The target was a protein from Thermogemmatispora containing a bifunctional DNA primase/polymerase N-terminal domain. Its binding site combined a proline-rich loop, neighbouring helical segments and a short strand.

Target sequence: MATYLERHVAIDRSRLLDYALSYARHGWRVVPLYERLPDGRCACERPSCSVPHPRVPTLACATTDEEEIRRWWRLAPRAGIGVVITGRDGSETLLPIPGTSGP

The binder was a 124-residue nanobody that started as: QVQLVESGGGLVQAGGSLRLSCAASRYTSSIDAMAWFRRAPGKEREFVAAISWLDGDPYYADSVKGRFTISRDHAKNTVSLQMNSLRPEDTAVYYCAIVGSRPTGGALIQDYYWGQGTRVTVSA

This is the structural model for those sequences.
């Protein structure tokens, strides 16, 4: 029986800053995301929000700068983590890191 | 089709103030925010301030917090940047932008629509 084992690493949401810094040290530009609250609502508190979205108004703020990253997670310790990729046309794509935005 | 026109730039002495304005015309729906960026000579464009279009929530770069205030007039499709306590390092061409987002399969794509820019010079 061929088994394709998927690694199941549970995200420890008490270590979100450590994860964000690790991603930045690998050269990934990160942004903080609004997290999912225990009742399933988005932390942005808008009544119809259903997707992870950034806590910054523009993805141009995404960075590898560790001082900025520490400031973000100090202000919002439970924020999810997104990685931002800049396309050839100058558009920016937010890729949420699975499991970081909550249950 | 979308056109953004910045105004209010000029020459001012350090410690002075300027107010930039940006009017949008012929834009489509699906606007998330309006923002100001700047580019100093020989440098890359950097973020200055943004305001959420629906909620009016502002966000500022650290270098301008406490000195700059972004505001919007939703009815007139305008965004403004009040710049106080100006320093020579604020010298740049300031660009207005519309920030739009479109979701795609668990990701989010942001596109920018840029104005032509307005020059700000702060003399020592």
């Amino acid at each position: 029986m061929a088994t394709y084992l998927e690694r199941h690493v549970a995200i420890d949401r008490s270590r979100l800053l450590d994860y964000a810094l690790s991603y930045a040290r690998h050269g990934w530009r990160v942004v903080p995301l609004y997290e999912r609250l225990p009742d399933g609502r988005c932390a942005c508190e808008r009544p119809s929000c259903s997707v992870p979205h950034p806590r910054v108004p523009t993805l141009a703020c995404a960075t590898t700068d560790e001082e900025e990253i520490r400031r973000w997670w100090r202000l919002a310790p439970r924020a999810g983590i997104g990685v931002v990729i800049t396309g050839r046309d100058g558009s920016e794509t937010l890729l949420p890191i699975p499991g970081t935005s909550g249950p | 089709q979308v056109q953004l026109v910045e105004s209010g730039g000029g020459l001012v002495q350090a410690g002075g103030s300027l107010r930039l304005s940006c009017a949008a015309s012929r834009y489509t729906s699906s606007i998330d925010a309006m923002a100001w960026f700047r580019r100093a000579p020989g440098k890359e464009r950097e973020f200055v301030a943004a305001i959420s279009w629906l909620d009016g929530d502002p966000y500022y770069a650290d270098s301008v917090k406490g000195r700059f205030t972004i505001s919007r007039d939703h009815a007139k499709n305008t965004v403004s940047l009040q710049m106080n306590s100006l320093r020579p390092e604020d010298t740049a061409v300031y660009y207005c932008a519309i920030v739009g987002s479109r979701p795609t399969g668990g990701a989010l794509i942001q596109d920018y629509y840029w104005g032509q820019g307005t020059r700000v010079t702060v003399s020592a």

Numbering runs sequentially along each chain rather than by an antibody scheme. All structures and changes in binding were computed, and none was confirmed by measurement.

In the starting model, the binder's CDR3 loop lay along the target's E92 to L94 strand and reached target T58, L59 and A60. CDR1 and CDR2 gathered around target P57. A script chose the edits, applying each round to the best design so far, the baseline.

Round 1 changed Q to I at position 110 and Y to L at position 112, both in CDR3, and the predicted grip on the target loosened sharply. Binder Q110 had hydrogen-bonded to the backbone of target L59, and binder Y112 to target T58, E92 and the A60 backbone. The variant had no reliable pose, perhaps because hydrocarbon side chains cannot make those bonds.

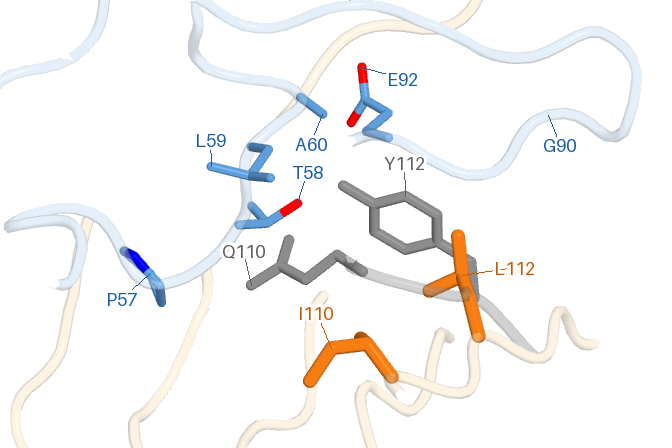
Q to I at 110 and Y to L at 112 on the earlier pose, with old side chains gray, new ones orange, and target P57, T58, L59, A60 and E92 blue. These views use one predicted model apiece and draw its polar contacts as dashes; the text follows the consensus of the predictions, so the two can differ.

Round 2 changed I to V at position 109 and D to H at position 111, and the modelled interaction was greatly strengthened. The smaller valine still rested on target T93, while histidine packed against target S91, which aspartate had only grazed. Removing a negative charge from CDR3 near target D89 and E92 may also have helped, though neither edit was tested alone. This became the baseline.

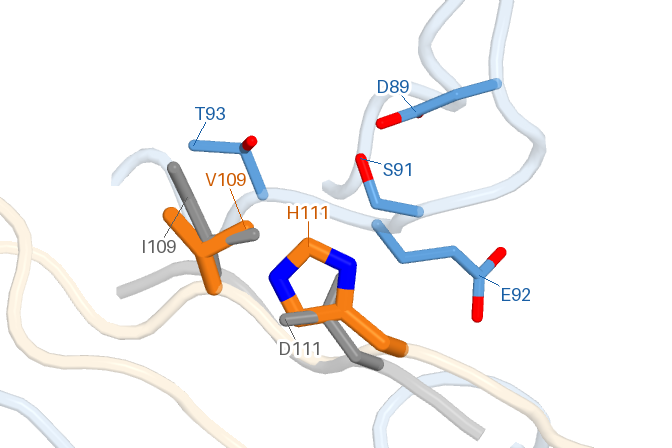
I to V at 109 and D to H at 111, beside target D89, S91, E92 and T93.

Round 3 tried D to M at position 57 and H to A at position 111, which seemed to hurt predicted binding badly. Binder D57, in CDR2, had only brushed target P57. Alanine is probably too short to replace histidine against target S91, but the variant could not be placed with confidence.

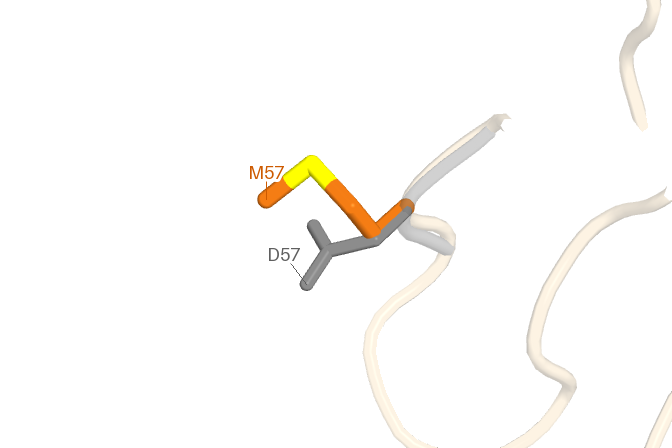
D to M at 57, overlaid on the earlier pose.

In round 4, D to E at position 57 and Y to S at position 59 made the binder less sticky in the prediction. The CDR2 tyrosine had covered target V56, P57, C61 and W72 and hydrogen-bonded to target E68 and W72. Serine kept only the contact with target P57. Position 57 of the binder stayed peripheral, so the missing ring is the likelier cause.

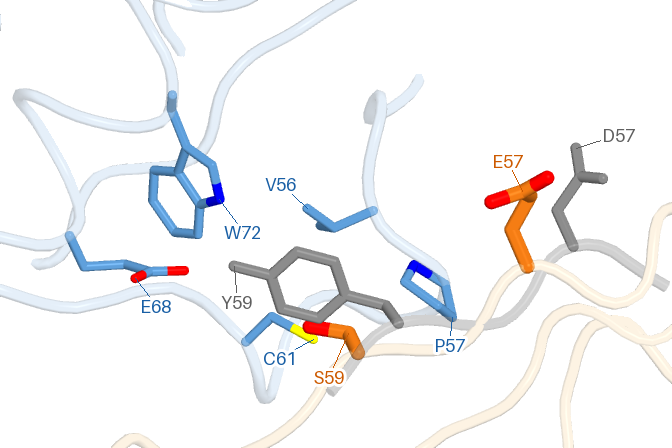
D to E at 57 and Y to S at 59, with target V56, P57, C61, E68 and W72.

Round 5 changed L to W at position 108 and V to K at position 109, and the computed grip became far looser. The CDR3 leucine had nestled against target P54, L59 and L94, and tryptophan traded target L59 for H53. Lysine lost valine's contact with target T93, and binder Q110 lost its backbone bond to target E92, suggesting a disturbed pairing with the strand.

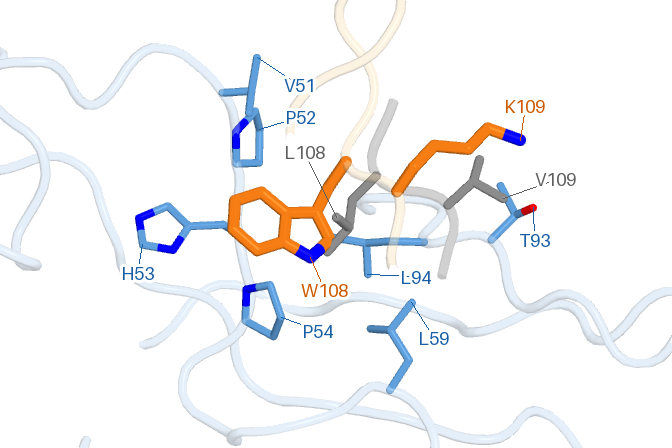
L to W at 108 and V to K at 109, with target H53, P54, L59, T93 and L94.

With D to G at position 55 and Q to R at position 110 in round 6, the predicted interaction was severely weakened. Glycine cannot keep the CDR2 salt bridge to target R46, and the long, charged arginine may not fit where glutamine bonded to target T58 and the L59 backbone. No dependable pose emerged to check either idea.

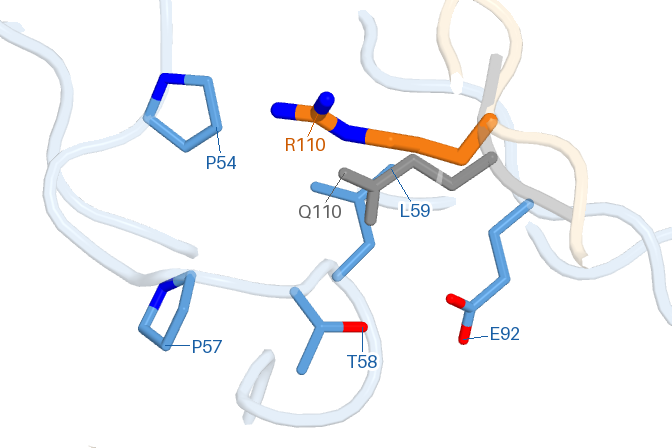
Q to R at 110, with target P54, P57, T58, L59 and E92.

Round 7 tried A to F at position 50 and I to M at position 51, which appeared very harmful to modelled binding. In CDR2, the alanine had sat directly against target P57, while the isoleucine hardly reached it. A phenyl ring may have crowded the proline, although the variant's placement was too uncertain to tell.

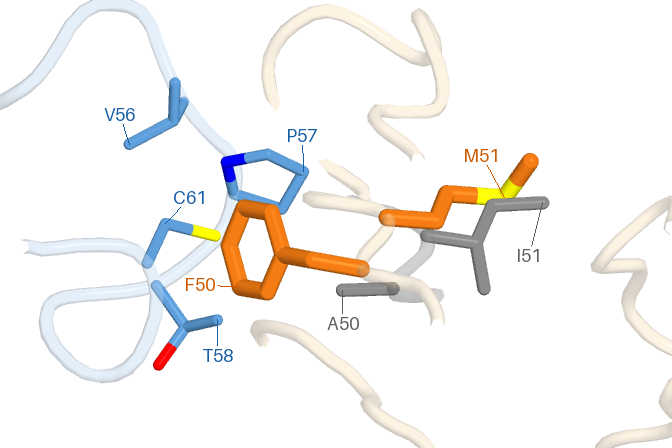
A to F at 50 and I to M at 51 on the earlier pose, with target V56, P57, T58 and C61.

In round 8, S to R at position 52 and L to K at position 108 were predicted to leave the binder much less sticky. Serine had skimmed target P57. Arginine pressed against it and hydrogen-bonded to target Y34 and the R55 backbone, but brought positive charge close to target R46. Lysine held target L94 while losing P54 and L59. Repulsion and lost packing plausibly outweighed the new bonds.

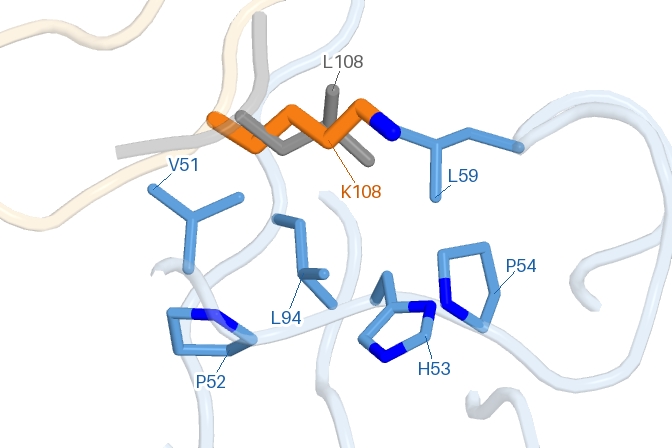
L to K at 108, with target V51 to P54, L59 and L94.

Round 9 changed G to E at position 106 and H to F at position 111, and the modelled grip slackened greatly. Like the glycine, the CDR3 glutamate stayed on the fringe near target P52. Phenylalanine made no lasting contact with target S91, whose hydroxyl may prefer a polar neighbour. Binder L108 also slipped off target P54.

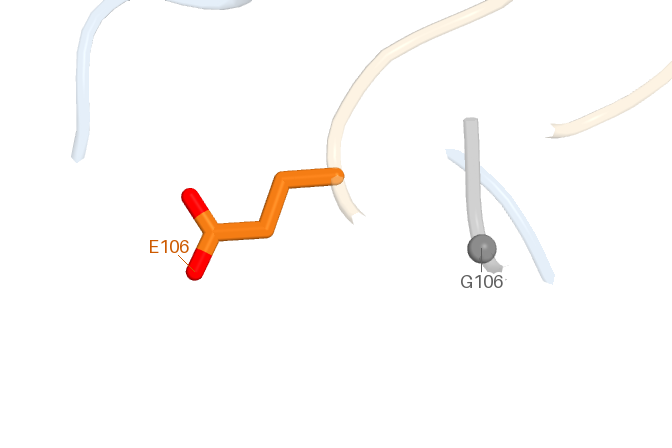
G to E at 106, with the old binder overlaid on the new pose.

After A to W at position 33 and Q to W at position 110 in round 10, the computed interaction was much weaker. The CDR1 tryptophan extended alanine's contact with target P57 to R55 and V56, but the CDR3 tryptophan lost glutamine's hydrogen bonds. The pose shifted, separating binder F37 from target A60 and binder V99 from target T58, as though the added bulk had pushed the binder aside.

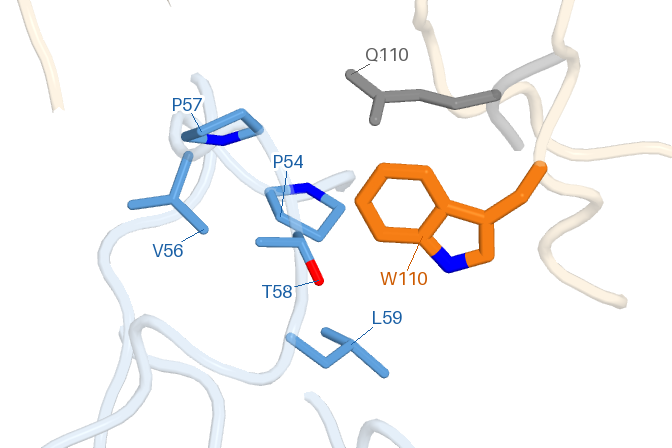
Q to W at 110, with the old binder on the new pose and target P54 and V56 to L59.

Round 11 tried P to S at position 103 and L to I at position 108, at a heavy apparent cost to predicted binding. Neither residue at CDR3 position 103 held a stable contact. Isoleucine kept the backbone bond to target L94 but leaned on target V51 instead of P54, L59 and L94. It branches closer to the backbone than leucine, so shape may matter here alongside greasiness.

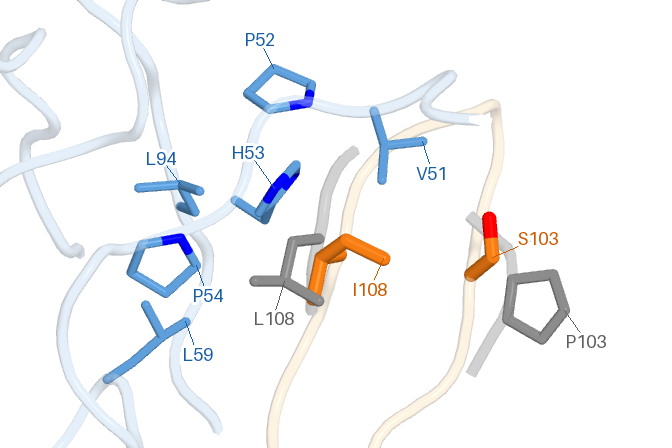
P to S at 103 and L to I at 108, with target V51 to P54, L59 and L94.

In round 12, S to N at position 52 and H to F at position 111 rendered the modelled binder far less sticky. Asparagine, like serine, merely grazed target P57. Phenylalanine again gave up target S91, and binder Y59 lost its bond to target E68 and its packing against W72. Either region could have contributed.

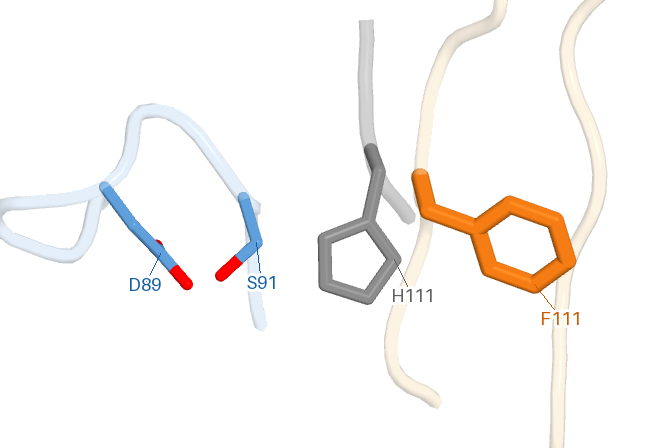
H to F at 111, beside target D89 and S91.

Round 13 changed S to I at position 52 and L to N at position 108, and the expected grip loosened drastically. Isoleucine added bulk near target P57, while asparagine put a polar amide where leucine had met nonpolar target P54, L59 and L94. That mismatch is a plausible cause, but there was no trustworthy pose to inspect.

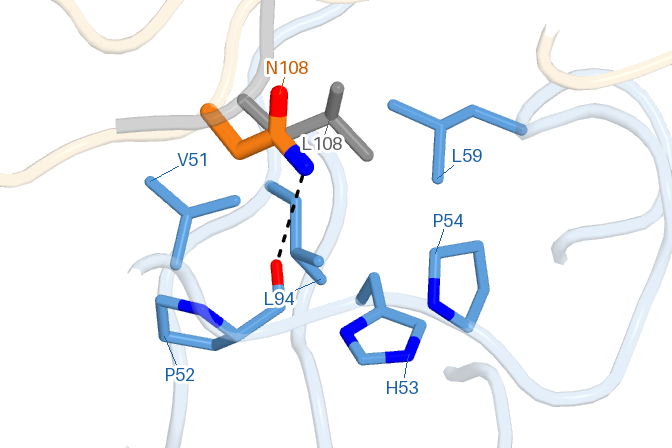
L to N at 108, with target V51 to P54, L59 and L94.

With L to I at position 108 and H to F at position 111 in round 14, the predicted interaction was greatly weakened. Isoleucine held target L94 but missed P54 and L59, and phenylalanine scarcely reached target S91. Similar-looking side chains were apparently poor substitutes, and the round 2 design remained the baseline.

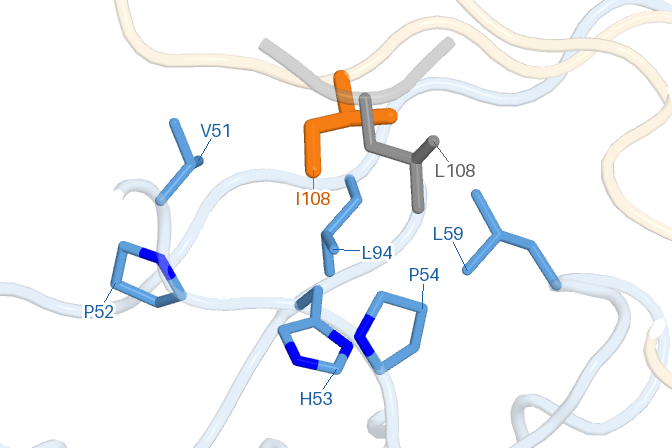
L to I at 108, with target V51 to P54, L59 and L94.

Round 15 tried D to E at position 32 and A to V at position 107, which seemed to help predicted binding. The longer CDR1 glutamate just reached target P57. In CDR3, valine brushed target T93 and L94 as well as V51, which alanine had already skimmed. These light touches may have improved the fit at the rim, even though binder L108 lost target P54. Both edits joined the baseline.

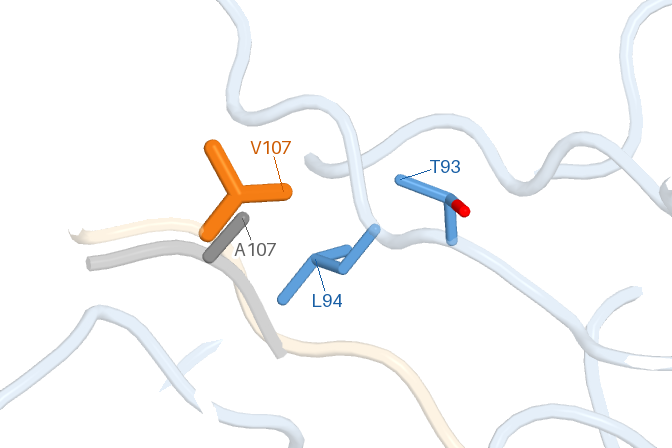
A to V at 107, beside target T93 and L94.

In round 16, S to G at position 52 and D to E at position 57 lowered the binder's computed stickiness. Both CDR2 positions made only glancing contact with target P57 before and after, so the contacts did not explain the drop.

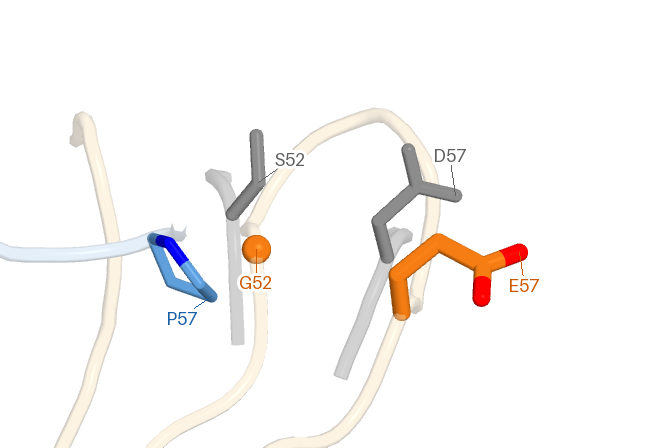
S to G at 52 and D to E at 57, beside target P57.

Round 17 changed I to S at position 51 and P to S at position 103, and the predicted grip loosened. In this baseline, binder P103 rested against target V51, which serine only grazed. Binder position 51 lost its faint touch on target P57. Swapping nonpolar side chains for serines may also have left the loops less well supported.

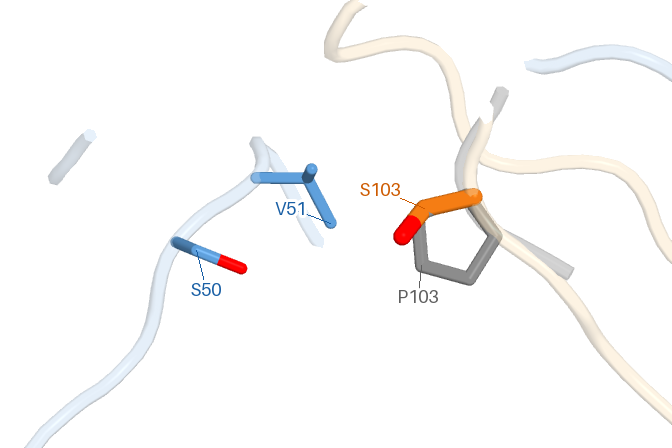
P to S at 103, beside target S50 and V51.

With S to F at position 29 in CDR1 and G to K at position 100 in CDR3, round 18 strengthened the modelled interaction. Neither position had a persistent target contact before or after, so the contacts offered no explanation. Both edits were carried into the baseline.

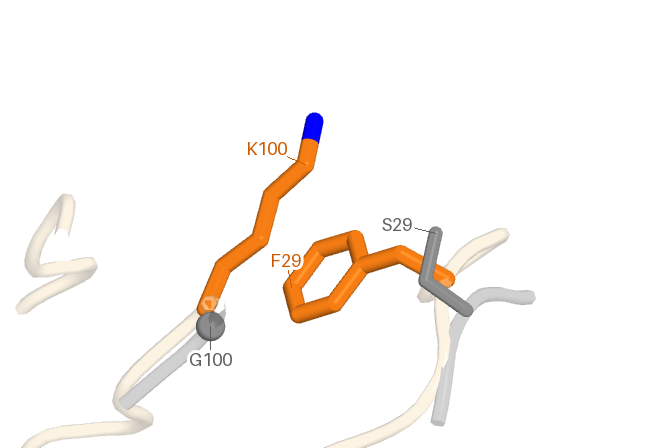
S to F at 29 and G to K at 100 on the binder.

Round 19 tried Q to N at position 110 and Y to H at position 112, which looked very damaging to predicted binding. Asparagine still touched target L59 and kept the backbone pairing with target E92, but lost the bonds to target T58 and the L59 backbone. Histidine lay against target E92 with none of tyrosine's hydrogen bonds. Both replacements were polar but probably too short.

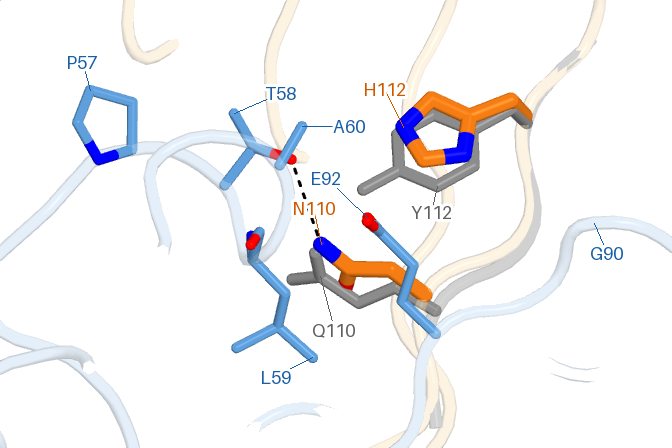
Q to N at 110 and Y to H at 112, with target P57, T58, L59, A60 and E92.

The best design was the round 18 baseline, predicted to bind far better than the start. It carried S to F at position 29, D to E at 32, G to K at 100, A to V at 107, I to V at 109 and D to H at 111.

Final sequence: QVQLVESGGGLVQAGGSLRLSCAASRYTFSIEAMAWFRRAPGKEREFVAAISWLDGDPYYADSVKGRFTISRDHAKNTVSLQMNSLRPEDTAVYYCAIVKSRPTGGVLVQHYYWGQGTRVTVSA

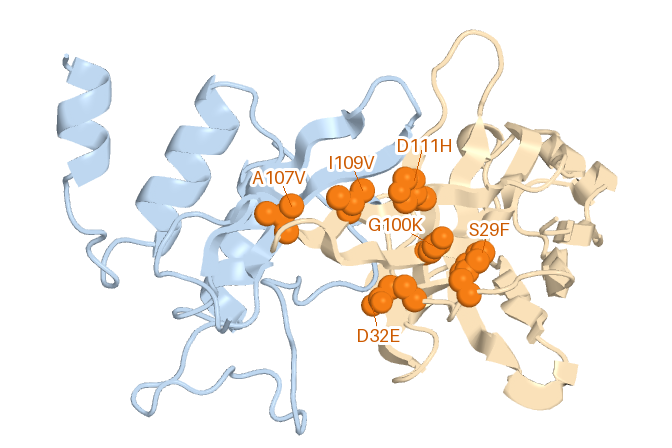
The whole final complex, with the target pale blue, the binder pale orange and side chains that differ from the start as orange spheres.

Because edits came in pairs, what this target wants at any single position remains an inference. The predictions favored a CDR3 whose backbone paired with target E92 and L94. Along it, they preferred leucine at 108 against target L94, a compact nonpolar valine at 109 on target T93, and histidine at 111 beside target S91. Binder Q110 and Y112 supplied polar groups with enough reach to hydrogen-bond around target T58, L59 and A60.

Elsewhere on the binder, the predictions favored small residues at 33 and 50 against target P57, tyrosine at 59 spanning to target E68 and W72, and an acid at 55 facing target R46. Framework F37 and F47, never edited, rested on target A60 and C61. The predicted gains came from the edges of this core or beyond it. The changes to avoid, by the same predictions, were bulky rings around target P57, positive charge near target R46, phenylalanine at binder position 111, and replacing binder L108, Q110 or Y112, even with a close chemical relative.